Mutations in a nanobody modelled against a bacterial acylphosphatase

The target was a bacterial acylphosphatase: MAADRAATHLILHGRVQGVFYRDWTVETARGLGLTGWVRNLPNGTVEAQLEGDEGAVAQMIEEMRDGPPRASVDRIERRDTEPQGFDSFARR

The starting nanobody, numbered sequentially along its chain, was: DVQLQESGGGLVQAGGSLRLSCAASGSLSSFFFPGWWRQAPGKEREFVARISRGGSARLADSVKGRFTISIDSAENTLALQMNRLKPEDTAVYYCFASNGKIYWGQGTQVTVSS

A model of the two together, with the target as the first chain:
């Protein structure tokens, strides 16, 4: 297909809470034209759903390995999913 | 509408160098993560390098130490300096950028012969 729509679920491990990771994620995902959401989990991880252009999703994941300046990402769990059709990108 | 146009591709011997350029019709400073991806025949497009709005470069592990990415603000061009080229670097190289919409160049062929 000429343009693929991708959907991916992520769990990010490391120093990812309390470092403005969610706000950074919203800004960056919107800059890449992605929809979905990002949230903190009680176990100290960050969970995200990314939907949009396959290339934009791939680029976002590369950026999330760095995150904002105070973050330290140790590991990203990735699982491709079916698109749910979000129309914005927001914090949860 | 923004246009991205690559140049600098070609045929080079292994161990050689090439410099790719990407000209943008809009200011590169207004984009998120201008950079380069590549696609070899029969393979998925893969990340090569990008530069952040703060000037920080990120390169794929396979090209670290050999490739350098930069922006020339005066000429409004994104450059990829490719040194110590290997046959495995043979691919079509695409310029990438986003301002909430996704822009790709048409690609420039790089061929590295043994």
């Amino acid at each position: 297909m000429a343009a693929d729509r991708a959907a991916t679920h992520l769990i990010l491990h490391g120093r990812v809470q309390g470092v403005f990771y969610r706000d950074w994620t919203v800004e960056t995902a919107r800059g890449l034209g992605l929809t979905g959401w990002v949230r903190n989990l009680p176990n100290g991880t960050v969970e995200a759903q990314l939907e949009g252009d396959e290339g934009a999703v791939a680029q976002m994941i590369e950026e999330m390995r760095d995150g904002p300046p105070r973050a330290s990402v140790d590991r990203i769990e990735r699982r491709d999913t079916e698109p749910q059709g979000f129309d914005s990108f927001a914090r949860r | 509408d923004v246009q991205l146009q690559e140049s600098g591709g070609g045929l080079v011997q292994a161990g050689g160098s090439l410099r790719l350029s990407c000209a943008a019709s809009g200011s590169l400073s207004s984009f998120f993560f201008p950079g380069w991806w590549r696609q070899a025949p029969g393979k998925e497009r893969e990340f090569v390098a990008r530069i952040s709005r703060g000037g920080s470069a990120r390169l794929a592990d396979s090209v670290k130490g050999r490739f350098t990415i930069s922006i020339d603000s005066a000429e409004n061009t994104l450059a990829l300096q490719m040194n110590r080229l290997k046959p495995e670097d043979t691919a079509v190289y695409y310029c990438f950028a986003s301002n909430g919409k996704i822009y790709w160049g048409q690609g420039t062929q790089v061929t590295v012969s043994s």

Every structure and outcome described here was predicted by computer, and none was measured in a laboratory.

The first round changed F to Y at position 33, in the nanobody's CDR1, where the phenylalanine lay against the target's T28, L32 and E63. Predicted binding was essentially unchanged, and the starting design was retained. The variant could not be placed reliably, so the role of the added hydroxyl was unclear.

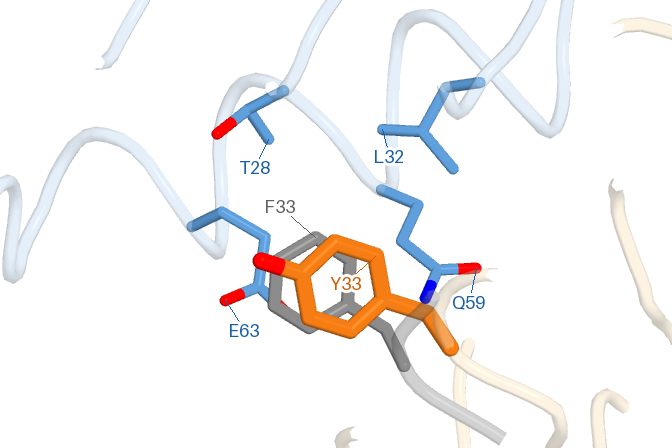
F to Y at position 33 near target T28, L32, Q59 and E63, with the old side chain in gray, the new one in orange and target residues in blue. Each close-up shows one of several predicted models, with close polar atoms joined by dashes; only those that persist from model to model count as bonds in the text.

Round 2 changed R to V at position 50, in CDR2, removing salt bridges to the target's E63 and D66. The mutation was predicted to be harmless but offered no gain, and was not kept. Valine only grazed target Q59 and E63, while the nanobody's S52 gained a hydrogen bond to E63 and its R58 settled against E62. These contacts may have compensated for the arginine.

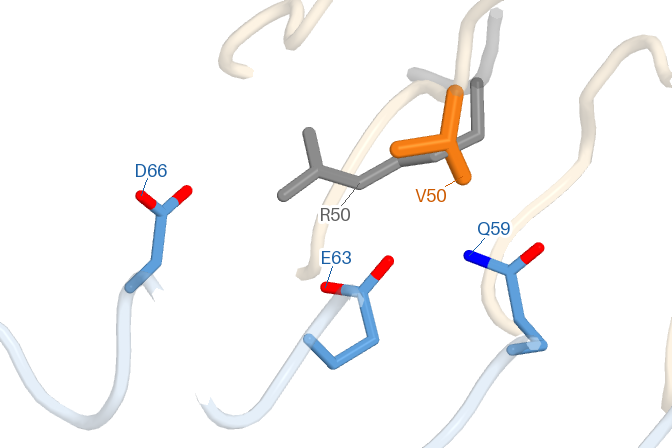
R to V at position 50, with target Q59, E63 and D66.

Round 3 combined F to I at position 32, R to D at position 50 and S to N at position 98. F32 had rested on the target's G31, R50 had paired with its E63 and D66, and S98, in CDR3, had touched its L32 and hydrogen-bonded to the G31 backbone. The variant was inferior by the score and had no dependable pose. Aspartate facing acidic residues would be expected to repel them, but no single mutation could be blamed.

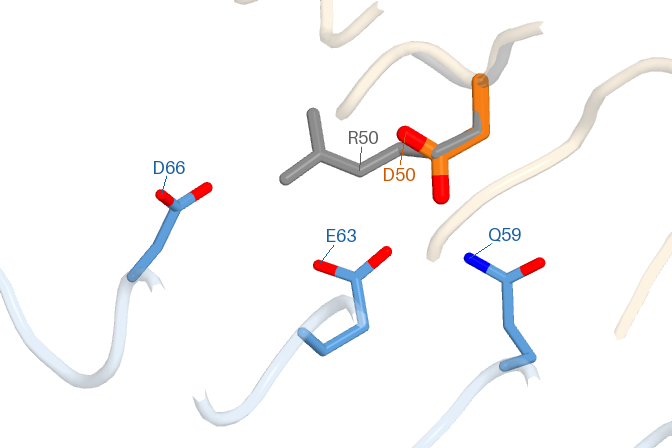
R to D at position 50, with the variant laid onto the earlier design's pose beside target Q59, E63 and D66.

Round 4 tested S to N at position 98 alone, replacing the serine beside target G31 and L32. Predicted affinity was lower, and the binding arrangement was again uncertain. This mutation could therefore have contributed to the previous loss, perhaps because asparagine was too large for the site.

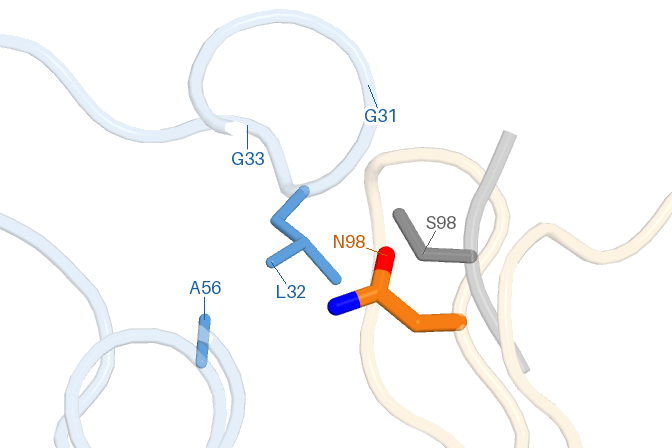
S to N at position 98, with target G31, L32, G33 and A56.

In round 5, the same contacts with target G31 and L32 were probed by changing S to R at position 98. This was predicted to be harmful. No reliable pose emerged, although the result was consistent with limited room near the target's backbone.

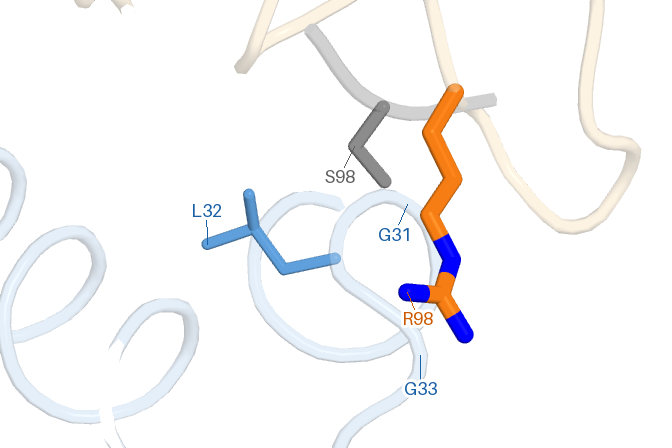
S to R at position 98, with target G31, L32 and G33.

Round 6 changed S to A at position 98, removing the hydroxyl that bonded to target G31. Predicted binding was stronger, and this became the best design so far. Alanine kept the contact with target L32 without the hydrogen bond. Together with the asparagine and arginine results, this suggested that a small nonpolar group suited the leucine's surface.

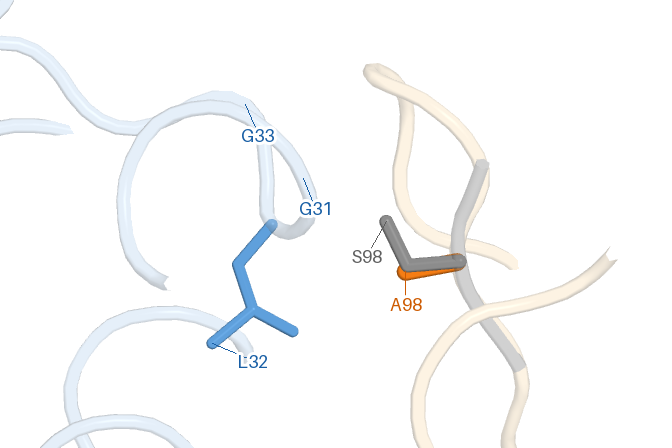
S to A at position 98, with target G31, L32 and G33.

Round 7 changed S to V at position 29, a CDR1 site with no persistent contact with the target. The score hardly moved, and serine was retained. Valine also stayed clear of the interface, which probably explained the indifference.

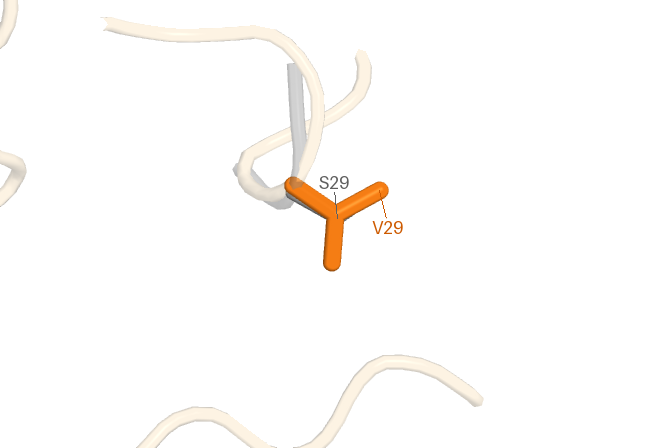
S to V at position 29, with no target residue near enough to draw.

Round 8 changed F to W at position 32, where the ring rested on target G31. Predicted affinity was about the same, so the mutation was set aside. Tryptophan covered E27, T28 and G31 on the target helix, but the nanobody's W104 lost contact with target G55. The gain and loss may have cancelled.

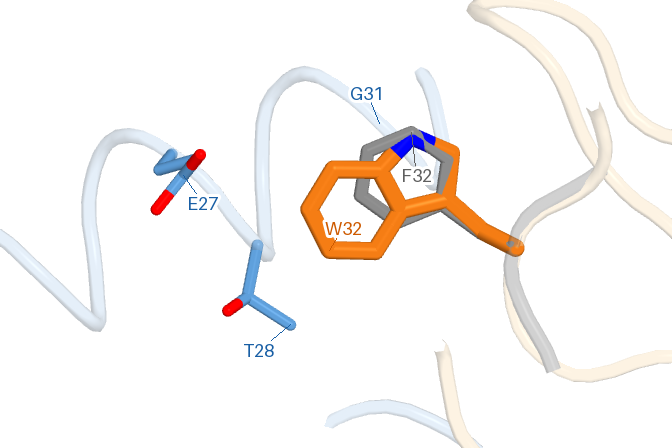
F to W at position 32, with target E27, T28 and G31.

Round 9 returned to F to Y at position 33, now alongside A98, with the phenylalanine still against target T28, L32 and E63. Here the variant was inferior to the best design so far. Tyrosine kept T28 and E63 but lost L32. Its hydroxyl may have displaced the ring, although the neutral first round showed that any cost depended on the background.

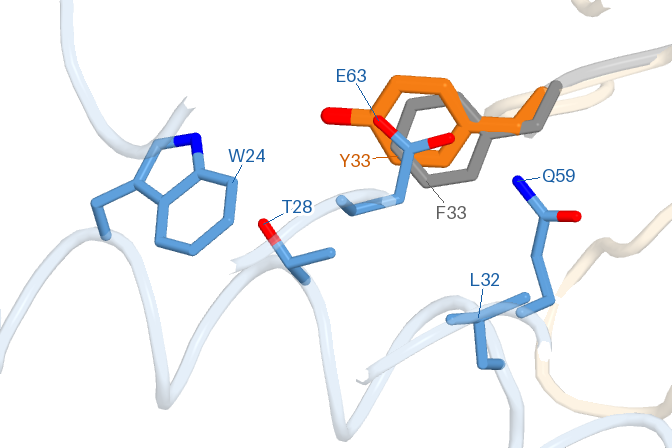
F to Y at position 33, with target W24, T28, L32, Q59 and E63.

Round 10 changed F to M at position 33, replacing the same ring against target T28, L32 and E63. Predicted binding was much stronger, and methionine was carried forward. It lay along target Q59 and E63, while the nanobody's F32 reached T28 and its framework R45 formed a salt bridge with E54. Nanobody W37 lost its packing against Q59, and R50 its bridge to D66. A flexible, unbranched side chain may have let the surfaces settle together better than a rigid ring had.

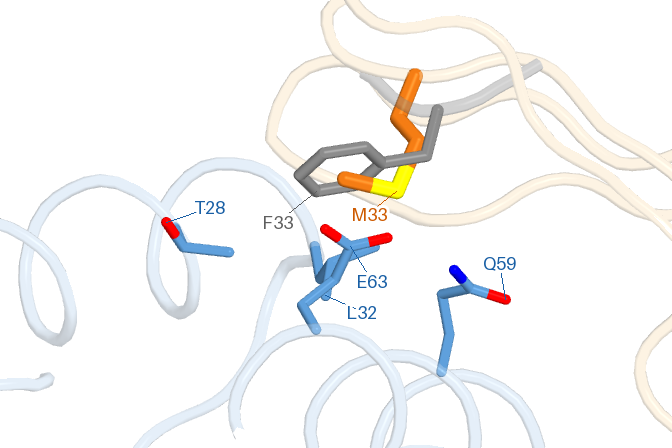
F to M at position 33, with target T28, L32, Q59 and E63.

Round 11 changed I to A at position 102, in CDR3, where isoleucine touched target D53 and A56. Predicted affinity fell, and isoleucine was retained. Alanine reached only D53. The nanobody's F32 and F96 gained contact with target L32, and its W37 with Q59, but M33 left Q59 and R45 separated from E54. In this background, shortening the side chain apparently shifted the interface unfavorably.

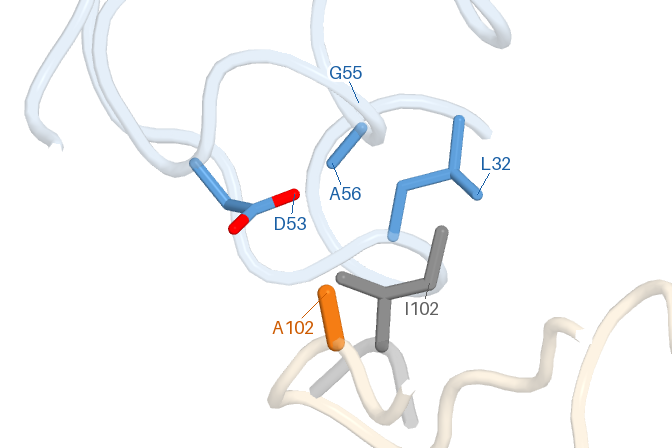
I to A at position 102, with target L32, D53, G55 and A56.

Round 12 combined A to G at position 98, N to S at position 99 and I to F at position 102. A98 had contacted target L32, N99 had brushed G31, and I102 had met D53 and A56. Together the mutations were predicted to be harmful. Phenylalanine spread across target L32, D53, G55, A56 and Q59, but glycine and serine only skimmed G31. The nanobody's G100 lost its backbone hydrogen bond to G31, and its M33 left Q59. Broader packing may have come at the expense of loop placement, though the individual effects could not be separated.

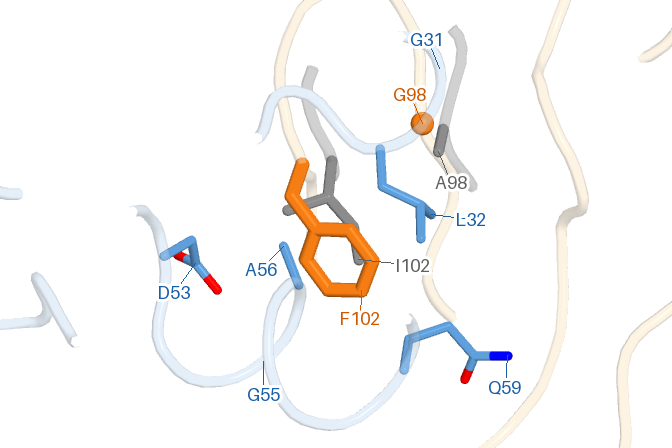
I to F at position 102 and A to G at position 98, with target G31, L32, D53, G55, A56 and Q59.

Round 13 repeated S to V at position 29, where serine still made no steady contact, in the design carrying M33. Predicted binding was comparable, and the mutation was not adopted. Valine again remained away from the target.

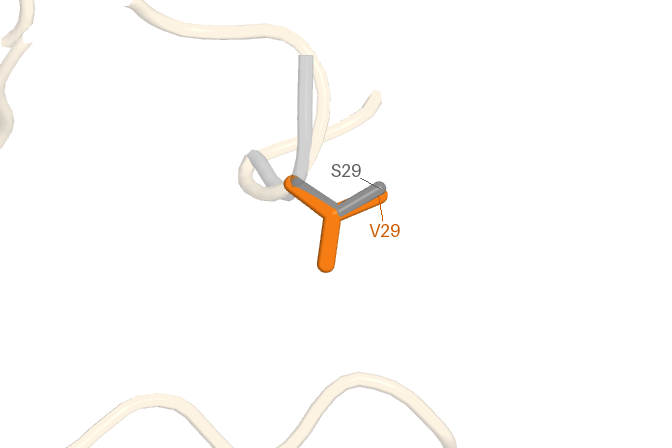
S to V at position 29, with no target residue within drawing range.

Round 14 changed F to T at position 96, at the base of CDR3, where the ring pressed against target Q59. The variant was far inferior by the score. Threonine made no lasting contact, and the nanobody also lost the interactions of R45 with target E54 and F47 with Q59. The ring thus seemed to support neighboring framework contacts as well as covering the glutamine.

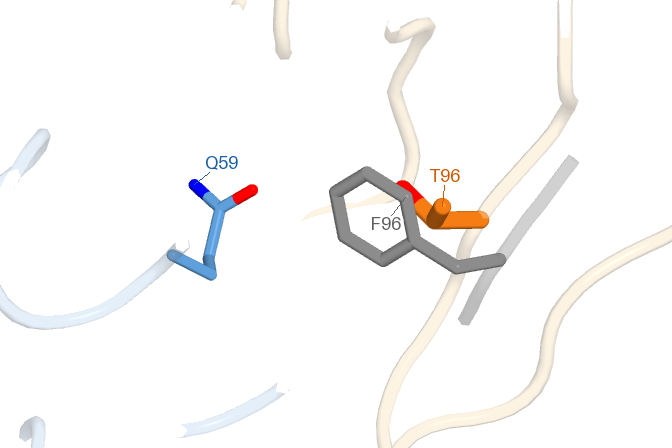
F to T at position 96, with target Q59.

Round 15 combined P to V at position 34, K to R at position 101 and I to A at position 102. P34 had no steady target contact, K101 lightly touched target G31, L32 and G33, and I102 lay against D53 and A56. Predicted affinity was much higher, and all three mutations entered the best design so far. V34 stayed off the target, R101 resembled the lysine in its contacts, and A102 grazed L32, D53 and A56. Nanobody W37 regained its packing on target Q59, and R58 was no longer close to the like-charged target R65. These contacts hardly explained so large a gain. Since A102 alone had been unfavorable, the benefit presumably required one or both other mutations, possibly through a change in backbone shape on removing proline.

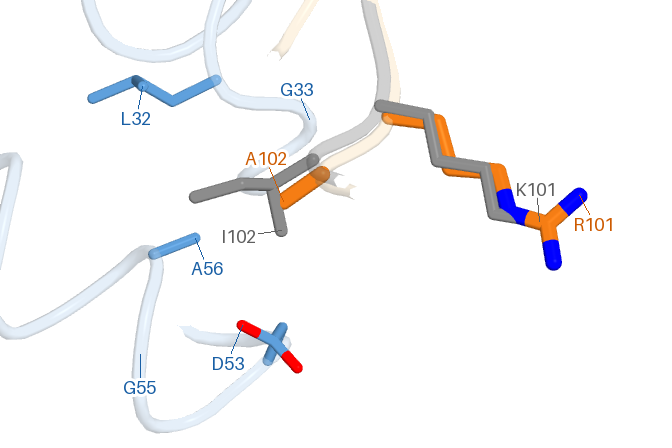
I to A at position 102 and K to R at position 101, with target L32, G33, D53, G55 and A56.

Round 16 changed M to V at position 33, where methionine extended along target Q59 and E63. Predicted binding weakened, and methionine stayed. Valine made only slight contact with target L32, Q59 and E63, and the nanobody's F47 lost Q59. The short, branched side chain probably lacked the necessary reach.

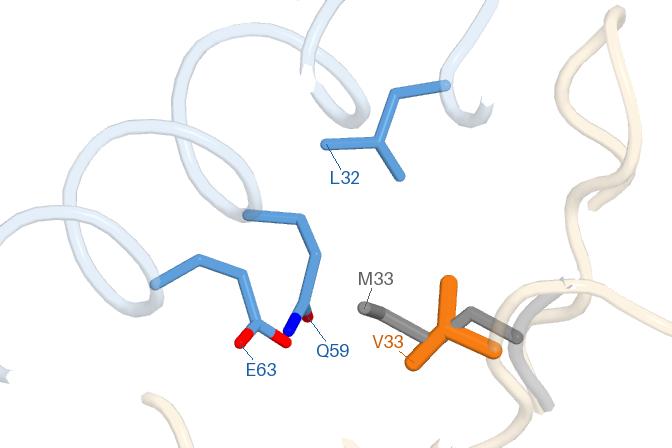
M to V at position 33, with target L32, Q59 and E63.

Round 17 combined M to Y at position 33, N to V at position 99 and G to N at position 100. M33 had contacted target Q59 and E63, N99 had brushed G31, and G100 had formed a backbone hydrogen bond with G31. The set was predicted to be very harmful. Tyrosine met target L32, Q59 and E63 and hydrogen-bonded to E63, while V99 still grazed G31. N100, however, lacked the backbone bond, and the nanobody lost the links from R58 to E62, A98 to L32 and W104 to D53. Glycine may have permitted a close approach that asparagine could not, but tyrosine had also fared poorly before, and neither was isolated here.

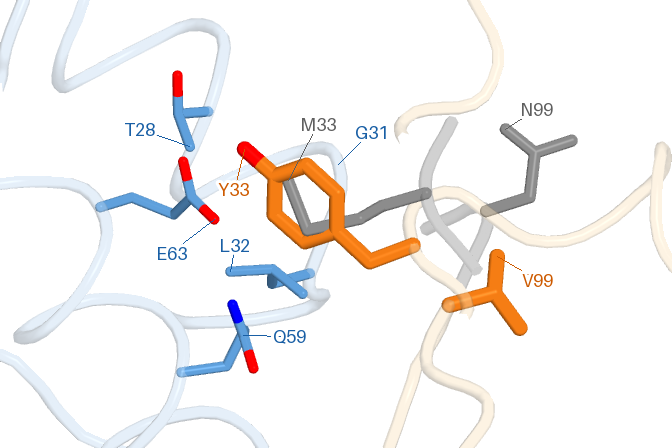
M to Y at position 33 and N to V at position 99, with target T28, G31, L32, Q59 and E63.

Round 18 combined F to I at position 32, R to I at position 50 and N to D at position 99. F32 had covered target T28 and G31, R50 had formed a salt bridge with E63, and N99 had lightly touched G31. Predicted affinity dropped sharply. I32 kept only G31, I50 scarcely reached Q59 and E63, and D99 remained peripheral. The nanobody's R58 picked up a bridge to E63, and its M33 and F96 touched L32, but F47 lost Q59. Reduced packing and extra negative charge near an acidic surface were plausible causes. Loss of R50 was not an established explanation, since valine had been tolerated there earlier.

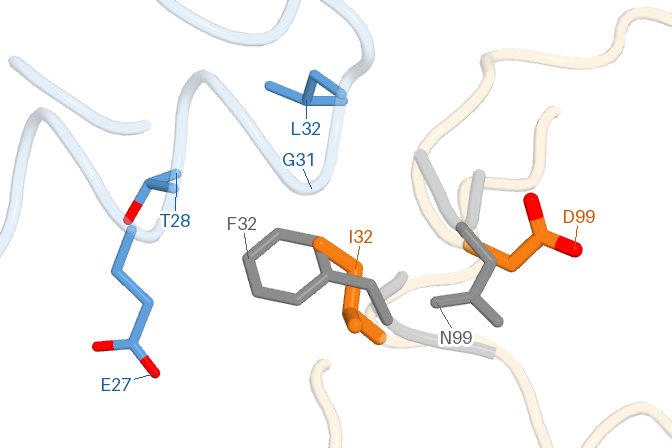
F to I at position 32 and N to D at position 99, with target E27, T28, G31 and L32.

The best design overall came from round 15 and carried M33, V34, A98, R101 and A102. It was far superior to the start by the score, with a confidently predicted interface.

Its sequence was: DVQLQESGGGLVQAGGSLRLSCAASGSLSSFFMVGWWRQAPGKEREFVARISRGGSARLADSVKGRFTISIDSAENTLALQMNRLKPEDTAVYYCFAANGRAYWGQGTQVTVSS

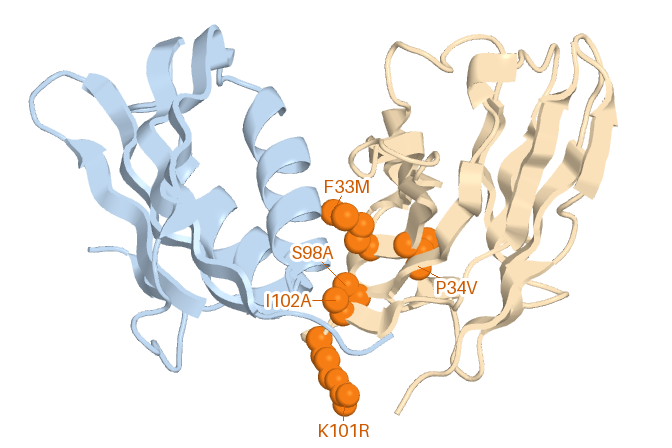
The final complex, with the target in pale blue, the nanobody in pale orange and side chains that differ from the start as orange spheres.

The predictions favored a binder that covered the target's helical surface around Q59 with nonpolar side chains: aromatic rings at nanobody positions 37, 47 and 96, and a flexible methionine at 33. Near target T28, G31 and L32, they favored an aromatic residue at 32 and a small alanine at 98, with G100 supplying a backbone hydrogen bond. Nanobody R45, R50 and R58 complemented the target's acidic E54, E62, E63 and D66, although R50 had been replaceable in the starting design, and W104 met target D53 and G55. V34, R101 and A102 were supported only as a group. The predictions argued against larger polar residues at 98, tyrosine or valine at 33 and threonine at 96, and, less conclusively, against replacing G100 or adding acidic residues to the binding face.